# Nanobody mutations against a bacterial HIT domain-containing protein

Target, a bacterial HIT domain-containing protein: MPISMPSPERCPFCDYLAGLRPYTILEQGDQVAILVTREQRGLGHVLVIPVAHRPTILDVAPEEERHLMNAVRRAARAITAAHDPEGIAVWQNNGVPAHQTVPHVHFHVAGTLPDGGTRWGEVPRLDLDETDGIAKRLSPHV

Starting nanobody, numbered sequentially rather than by an antibody scheme: QVQLVESGGGLVQAEGSLRLSCLVSGDYFDYANMGWYRQAPGKQREFVARIFSRVLSSYADSVRGRFTISKDNSKKTLYLQMGSLQPEDTAVYYCRLLAGEPYWGQGTQVTVSS

The two are predicted to dock like this:
């Protein structure tokens, strides 16, 4: 059975990387990019994504795997340096049943909250000035 | 469509400074991914600096601390302030704008004499 995917008219992550829609980008290289999500679920919550449009982890190319994991680790180190959290959560969802909302692979990396864990359920959607501020705090450590 | 025109290149002595400009004509967005690349004769084009966030930029290691990228959205112009220039900085410098697809300028020659 094929994985049930969200079907937006356009991939928003591809639009962000192509400069067609505004978003807070912490890092953009040839293979991977790091975005600051507007839906923060932990301290310094970022999204590590392949630059190529890969719908699920099953579609990630072998040469991308090392770059993705390297960026996840660098994001985790930056969060640690900036926020000194008690833990780091990393997760990646594939398919609507797993709560994937954008049809482009993204690894969530977030520091745990002071009271523990990460937020689940509905969270406020920050404006870009707020996520730009988060990026400025992280960027010296990336 | 989008056209990019670089200017400000020239001949300069080592340790000198230059400021490159890239004027954008056509569609321009203040959040566009823009940058500078350079190519010395017989070498591959290499990344120099880029703006990819309204507040962030990144630099190649070889130019960090010496070059500063900036933009003026009201003038639709991207800048590269180059200081402490060395002969190794000699190259054609290209402006790049990514808006769905990459757009390149014609390039401007920078020559650093020793």
């Amino acid at each position: 059975m094929p994985i049930s995917m969200p079907s937006p008219e356009r991939c928003p992550f591809c639009d962000y990387l192509a400069g067609l829609r505004p978003y807070t980008i912490l890092e953009q290289g040839d293979q991977v990019a790091i975005l600051v999500t507007r839906e923060q679920r932990g301290l310094g919550h970022v999204l590590v994504i392949p630059v190529a449009h890969r719908p699920t982890i099953l579609d990630v190319a072998p040469e991308e795997e090392r770059h993705l994991m390297n960026a996840v680790r660098r994001a985790a180190r930056a969060i640690t340096a900036a926020h000194d959290p008690e833990g780091i959560a990393v997760w990646q969802n594939n398919g609507v049943p797993a709560h994937q909302t954008v049809p482009h692979v993204h690894f969530h990396v977030a520091g745990t909250l002071p009271d523990g864990g990460t937020r689940w359920g509905e969270v406020p959607r920050l404006d870009l000035d707020e996520t730009d501020g988060i990026a400025k705090r992280l960027s010296p450590h990336v | 469509q989008v056209q990019l025109v670089e200017s400000g290149g020239g001949l300069v002595q080592a340790e000198g400074s230059l400021r490159l400009s890239c004027l954008v004509s056509g569609d321009y967005f203040d959040y566009a991914n823009m940058g500078w690349y350079r190519q010395a004769p017989g070498k591959q084009r290499e990344f120099v600096a880029r703006i990819f966030s309204r507040v962030l930029s990144s630099y190649a290691d070889s130019v960090r601390g010496r070059f500063t990228i900036s933009k003026d959205n009201s003038k639709k112009t991207l800048y590269l302030q180059m200081g402490s220039l060395q002969p190794e900085d000699t190259a054609v410098y290209y402006c790049r704008l990514l808006a769905g697809e990459p757009y390149w300028g014609q390039g401007t020659q920078v020559t650093v004499s020793s």

All structures and binding effects described here are inferred by computation, and none has been measured.

## Design 1: tyrosine 31 to serine

Serine replaces Tyr31 in the binder's CDR1. The starting nanobody has no reliable pose, so the tyrosine's contacts are unknown.

Predicted binding is stronger, and this design becomes the reference for further mutation. Ser31 hydrogen bonds to the backbone of target Gly19 and rests against Arg21 and Pro22. A small polar side chain probably lets CDR1 approach this target loop closely.

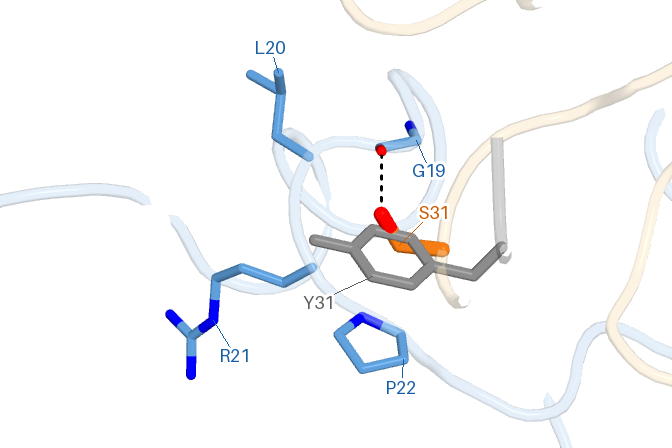
Tyrosine 31 to serine, with the old side chain gray, the new one orange, and target Gly19, Leu20, Arg21 and Pro22 blue. Each close-up shows one of several predicted models, with close polar atoms joined by dashes; the text counts only contacts that most of the models share.

## Design 2: serine 53 to asparagine

In CDR2, asparagine replaces Ser53, which lies against target Ile25 and hydrogen bonds to its backbone.

The mutation is predicted to be harmful and is dropped. Asn53 only grazes target Tyr23 and Ile25. In this setting, the longer amide seems unable to replace the serine's hydrogen bond.

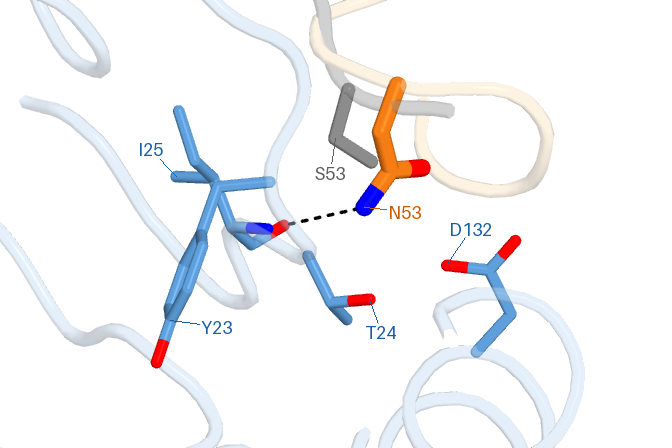
Serine 53 to asparagine, with target Tyr23, Thr24, Ile25 and Asp132.

## Design 3: tyrosine 28 to arginine

Tyr28 in CDR1, which leans on target Leu20, becomes arginine.

This design is predicted to bind much more weakly than the reference, so Tyr28 stays. No dependable pose emerges. A flexible, charged side chain is plausibly a poor substitute for an aromatic face against leucine.

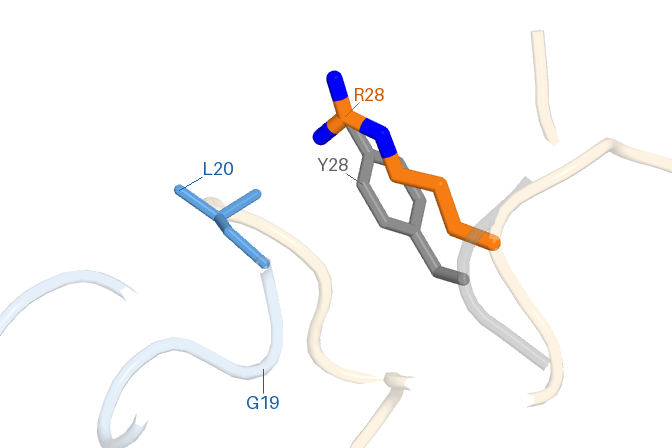
Tyrosine 28 to arginine, with target Gly19 and Leu20.

## Design 4: arginine 54 to histidine

Histidine replaces Arg54 in CDR2. The arginine lies along a target helix, touching Leu128 and Asp132 and forming salt bridges with Asp129 and Asp132.

Predicted binding is far weaker, and the reference stands. The variant cannot be placed reliably. Histidine is shorter and mostly neutral, so it probably cannot sustain the salt bridges.

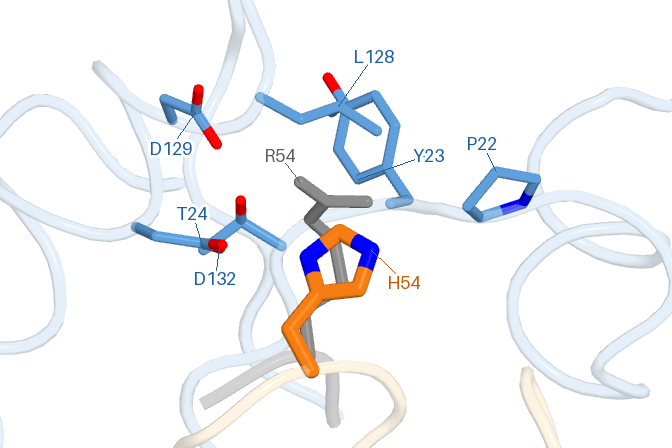
Arginine 54 to histidine, with target Tyr23, Leu128, Asp129 and Asp132.

## Design 5: arginine 54 to tryptophan

The same arginine, paired with target Asp129 and Asp132, now becomes tryptophan.

The change is predicted to be very harmful and is discarded. The pose is uncertain. Tryptophan offers ample surface for target Leu128, but that apparently cannot replace a positive charge beside the aspartates.

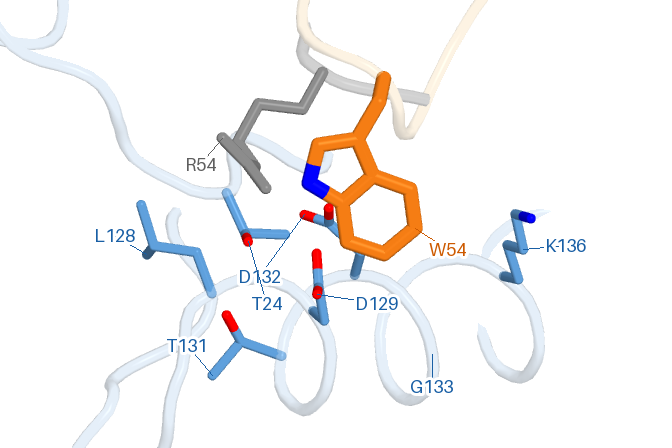
Arginine 54 to tryptophan, overlaid on the reference pose, with target Leu128, Asp129, Asp132 and Lys136.

## Design 6: tyrosine 28 to leucine

Leucine takes the place of Tyr28, the CDR1 partner of target Leu20.

Predicted binding is much weaker, and the tyrosine is retained. No trustworthy complex is found. Since leucine and arginine both fare badly, hydrophobicity alone seems insufficient, and the ring's reach or flat shape may matter.

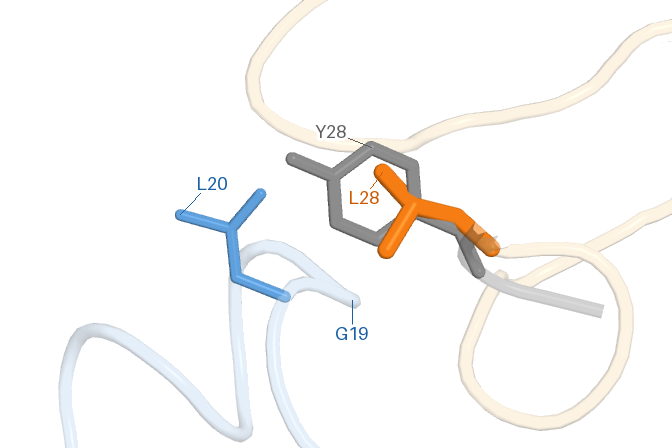
Tyrosine 28 to leucine, with target Gly19 and Leu20.

## Design 7: leucine 98 to phenylalanine

Leu98 in CDR3, which only brushes target Ala18 and Gly19, becomes phenylalanine.

The variant is predicted to bind far more weakly and is set aside. It has no reliable pose, and leucine's light contacts do not explain so large an effect. The ring may crowd the target or disturb the binder's own loops.

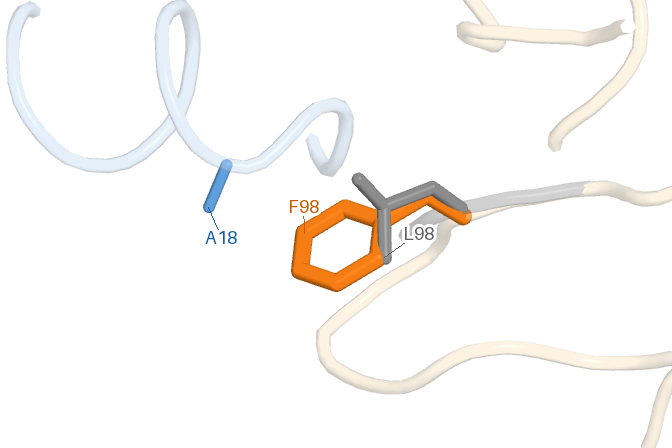
Leucine 98 to phenylalanine, overlaid on the reference pose, with target Ala18.

## Design 8: arginine 54 to tyrosine

Tyrosine is substituted for Arg54, the binder's contact with target Leu128, Asp129 and Asp132.

The mutation is predicted to be strongly harmful, leaving the reference unchanged. The binding geometry is unresolved. A hydroxyl can hydrogen bond to aspartate, but tyrosine lacks the charge that this acidic patch appears to favor.

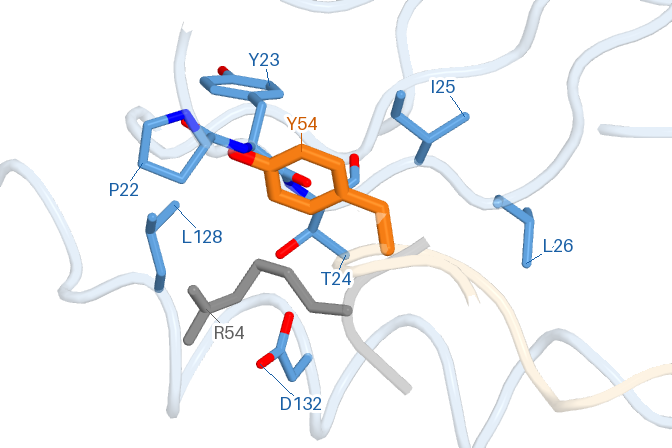
Arginine 54 to tyrosine, overlaid on the reference pose, with target Tyr23, Leu128 and Asp132.

## Design 9: serine 31 to glutamine

Glutamine replaces Ser31, which bonds to the backbone of target Gly19 and sits against Arg21 and Pro22.

Predicted binding is far weaker, so serine remains. No credible pose is available to inspect. Glutamine is also polar, which suggests that its extra length is the difficulty so near the target backbone.

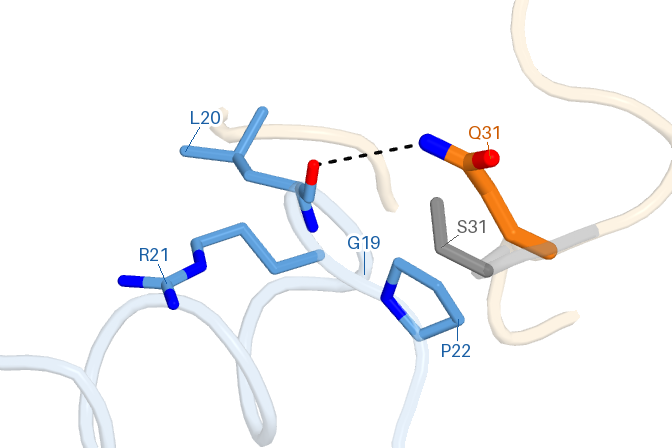
Serine 31 to glutamine, with target Gly19, Leu20, Arg21 and Pro22.

## Design 10: asparagine 33 to histidine

Asn33 in CDR1, in marginal contact with target Gln28, becomes histidine.

The mutation is predicted to be helpful and joins Ser31 in the new reference. His33 hydrogen bonds to the backbone of target Tyr16 and Leu17. Its ring probably reaches backbone groups near the end of this short helix that asparagine leaves unengaged.

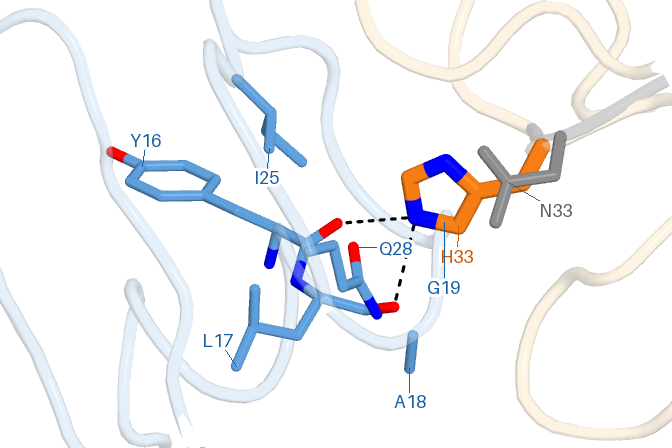
Asparagine 33 to histidine, with target Tyr16, Leu17, Gly19 and Gln28.

## Design 11: arginine 54 to lysine

Lysine replaces Arg54, which still touches target Leu128 and pairs with Asp129 and Asp132.

This design is predicted to bind much more weakly and is not kept. Its placement is uncertain even though the charge is preserved. The site therefore seems to need arginine's longer reach and broad guanidinium group, which can engage both aspartates.

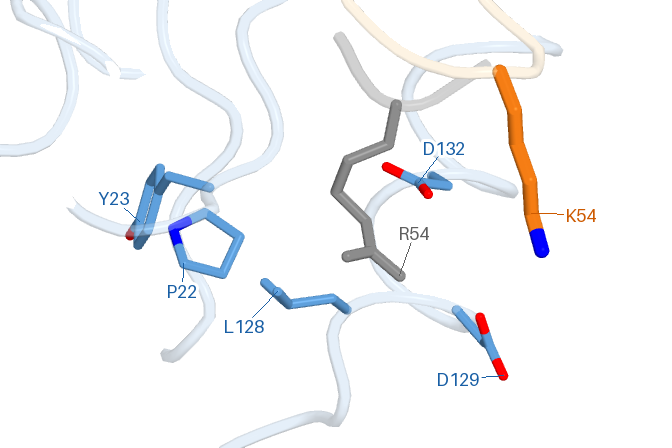
Arginine 54 to lysine, with target Tyr23, Leu128, Asp129 and Asp132.

## Design 12: leucine 56 to glycine

Leu56 in CDR2 becomes glycine, removing a side chain that contacts target Leu26, Lys136 and Ser139.

The design is predicted to bind far more tightly and becomes the reference. Gly56 forms a backbone-to-backbone hydrogen bond with Ile25 in the target. Binder Asp30, His33 and Phe52 gain packing against target Pro22, Leu17 and Gln28, respectively, while binder Ser53 loses its bond to the Ile25 backbone. Glycine's small size and flexibility likely let the main chains meet and the neighboring residues settle closer.

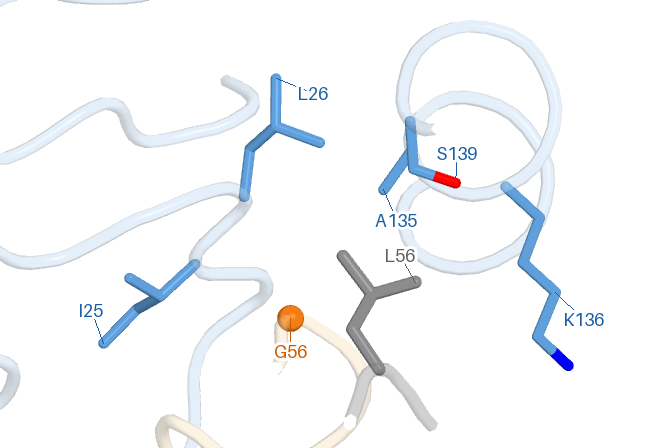
Leucine 56 to glycine, with target Ile25, Leu26, Lys136 and Ser139.

## Design 13: serine 58 to aspartate

Aspartate replaces Ser58, a CDR2 residue with no consistent target contact.

The mutation is predicted to be harmless but offers no clear gain, so the reference stays. Asp58 makes no lasting contact either, and probably lies too far away for its charge to matter.

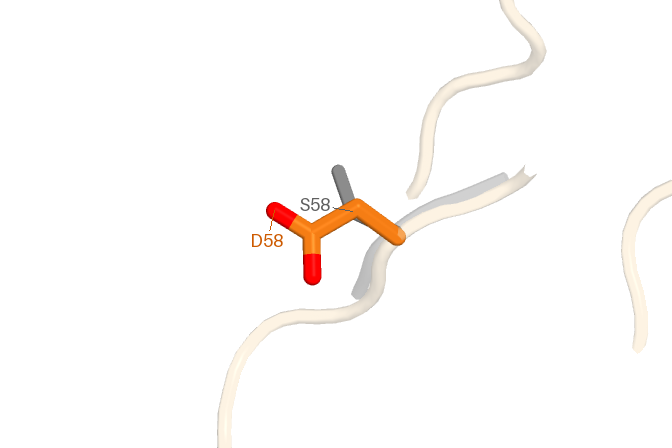
Serine 58 to aspartate, with no target residue near enough to draw.

## Design 14: serine 53 to alanine

Binder Ser53 becomes alanine. In the current reference, the serine hydrogen bonds to the backbone of target Tyr23 and rests on Ile25.

Predicted binding is weaker, and the mutation is dropped. Ala53 only skims those residues. Binder Asp30 also loses its packing against target Pro22, as does His33 against target Leu17 and Gly19. The hydroxyl's bond may help seat CDR1 as well as CDR2.

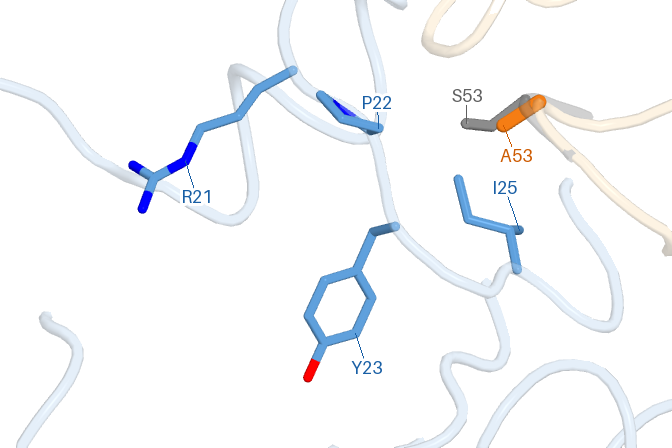
Serine 53 to alanine, with target Arg21, Pro22, Tyr23 and Ile25.

## Design 15: serine 53 to asparagine

Asparagine again replaces Ser53, now with His33 and Gly56 present and the serine bonded to the backbone of target Tyr23.

Predicted binding is essentially unchanged, and the reference keeps serine. Asn53 bonds to the backbone of target Tyr16, Arg21 and Tyr23 and lies against Pro22, Tyr23 and Ile25. Target Pro22 gains contact with binder Arg54 but loses it with Asp30, and binder His33 loses its bond to target Tyr16. These gains and losses may cancel. The contrast with design 2 suggests that asparagine is tolerated when its surroundings let it form hydrogen bonds.

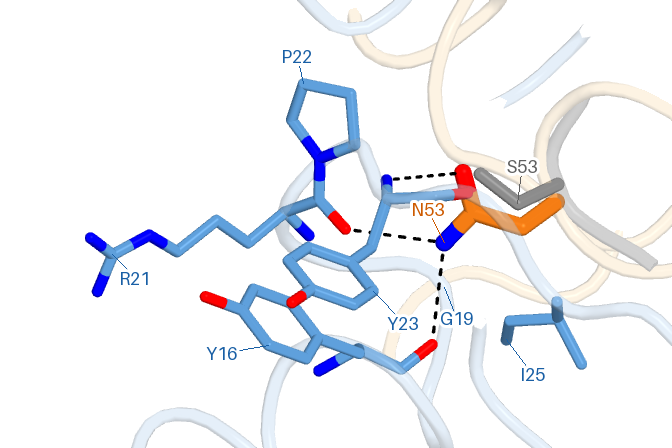
Serine 53 to asparagine, with target Tyr16, Arg21, Pro22, Tyr23 and Ile25.

## Design 16: serine 31 to tyrosine

Binder Ser31 reverts to the starting tyrosine. The serine bonds to the backbone of target Gly19 and nestles against Leu20, Arg21 and Pro22.

The reversion is predicted to be very harmful and is rejected. Tyr31 touches the same loop without the hydrogen bond. Binder Leu98 gains packing against target Ala18, but binder Tyr28, Asp30 and Ser53 lose theirs against target Leu20, Pro22 and Ile25, respectively. The bulky ring probably props the interface apart, consistent with the glutamine result.

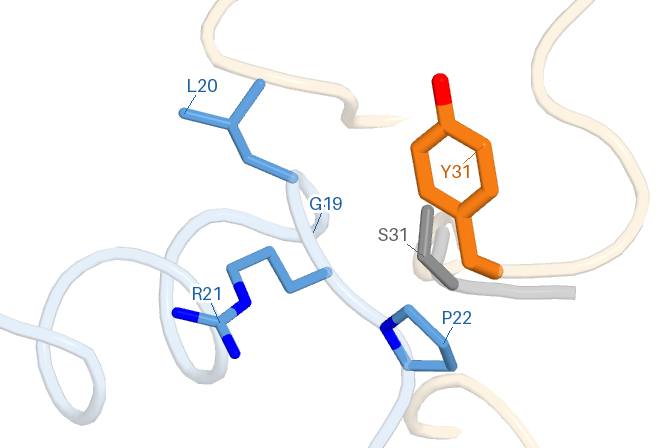
Serine 31 to tyrosine, with target Gly19, Leu20, Arg21 and Pro22.

## Final design: tyrosine 31 to serine, asparagine 33 to histidine, leucine 56 to glycine

Design 12 is the best overall, with a confidently modelled interface and far stronger predicted binding than the start.

Final sequence: QVQLVESGGGLVQAEGSLRLSCLVSGDYFDSAHMGWYRQAPGKQREFVARIFSRVGSSYADSVRGRFTISKDNSKKTLYLQMGSLQPEDTAVYYCRLLAGEPYWGQGTQVTVSS

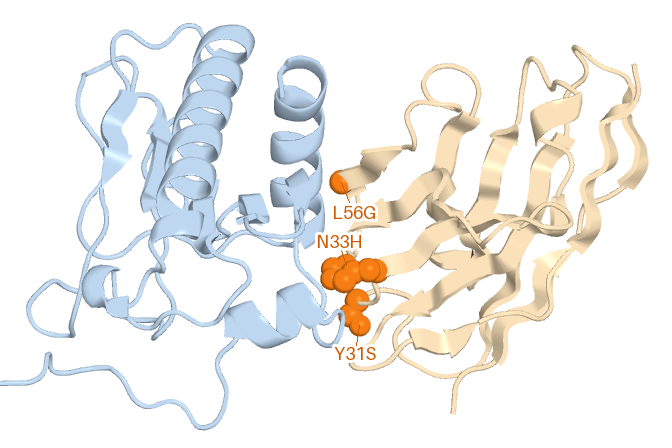
The final complex, with the target pale blue, the binder pale orange and side chains that differ from the start as orange spheres.

## What this target wants from a binder

The predictions favor a binder that hydrogen bonds to the target backbone between Tyr16 and Ile25. In CDR1, that means a small polar serine at 31 for target Gly19 and a histidine at 33 for target Tyr16 and Leu17. In CDR2, it means a compact hydrogen-bonding residue at 53 for target Tyr23, most dependably serine, and glycine at 56 for target Ile25. Gly100 in CDR3 adds a backbone bond to target Ala18, and binder Asp30, Phe52 and Val55 add packing, though these positions remain untested.

The models also favor the aromatic Tyr28 against target Leu20, and specifically arginine at 54 against target Asp129 and Asp132. They disfavor extra bulk at binder positions 31, 56 and 98, alanine at 53, leucine or arginine at 28, and every tested substitute for Arg54, even lysine.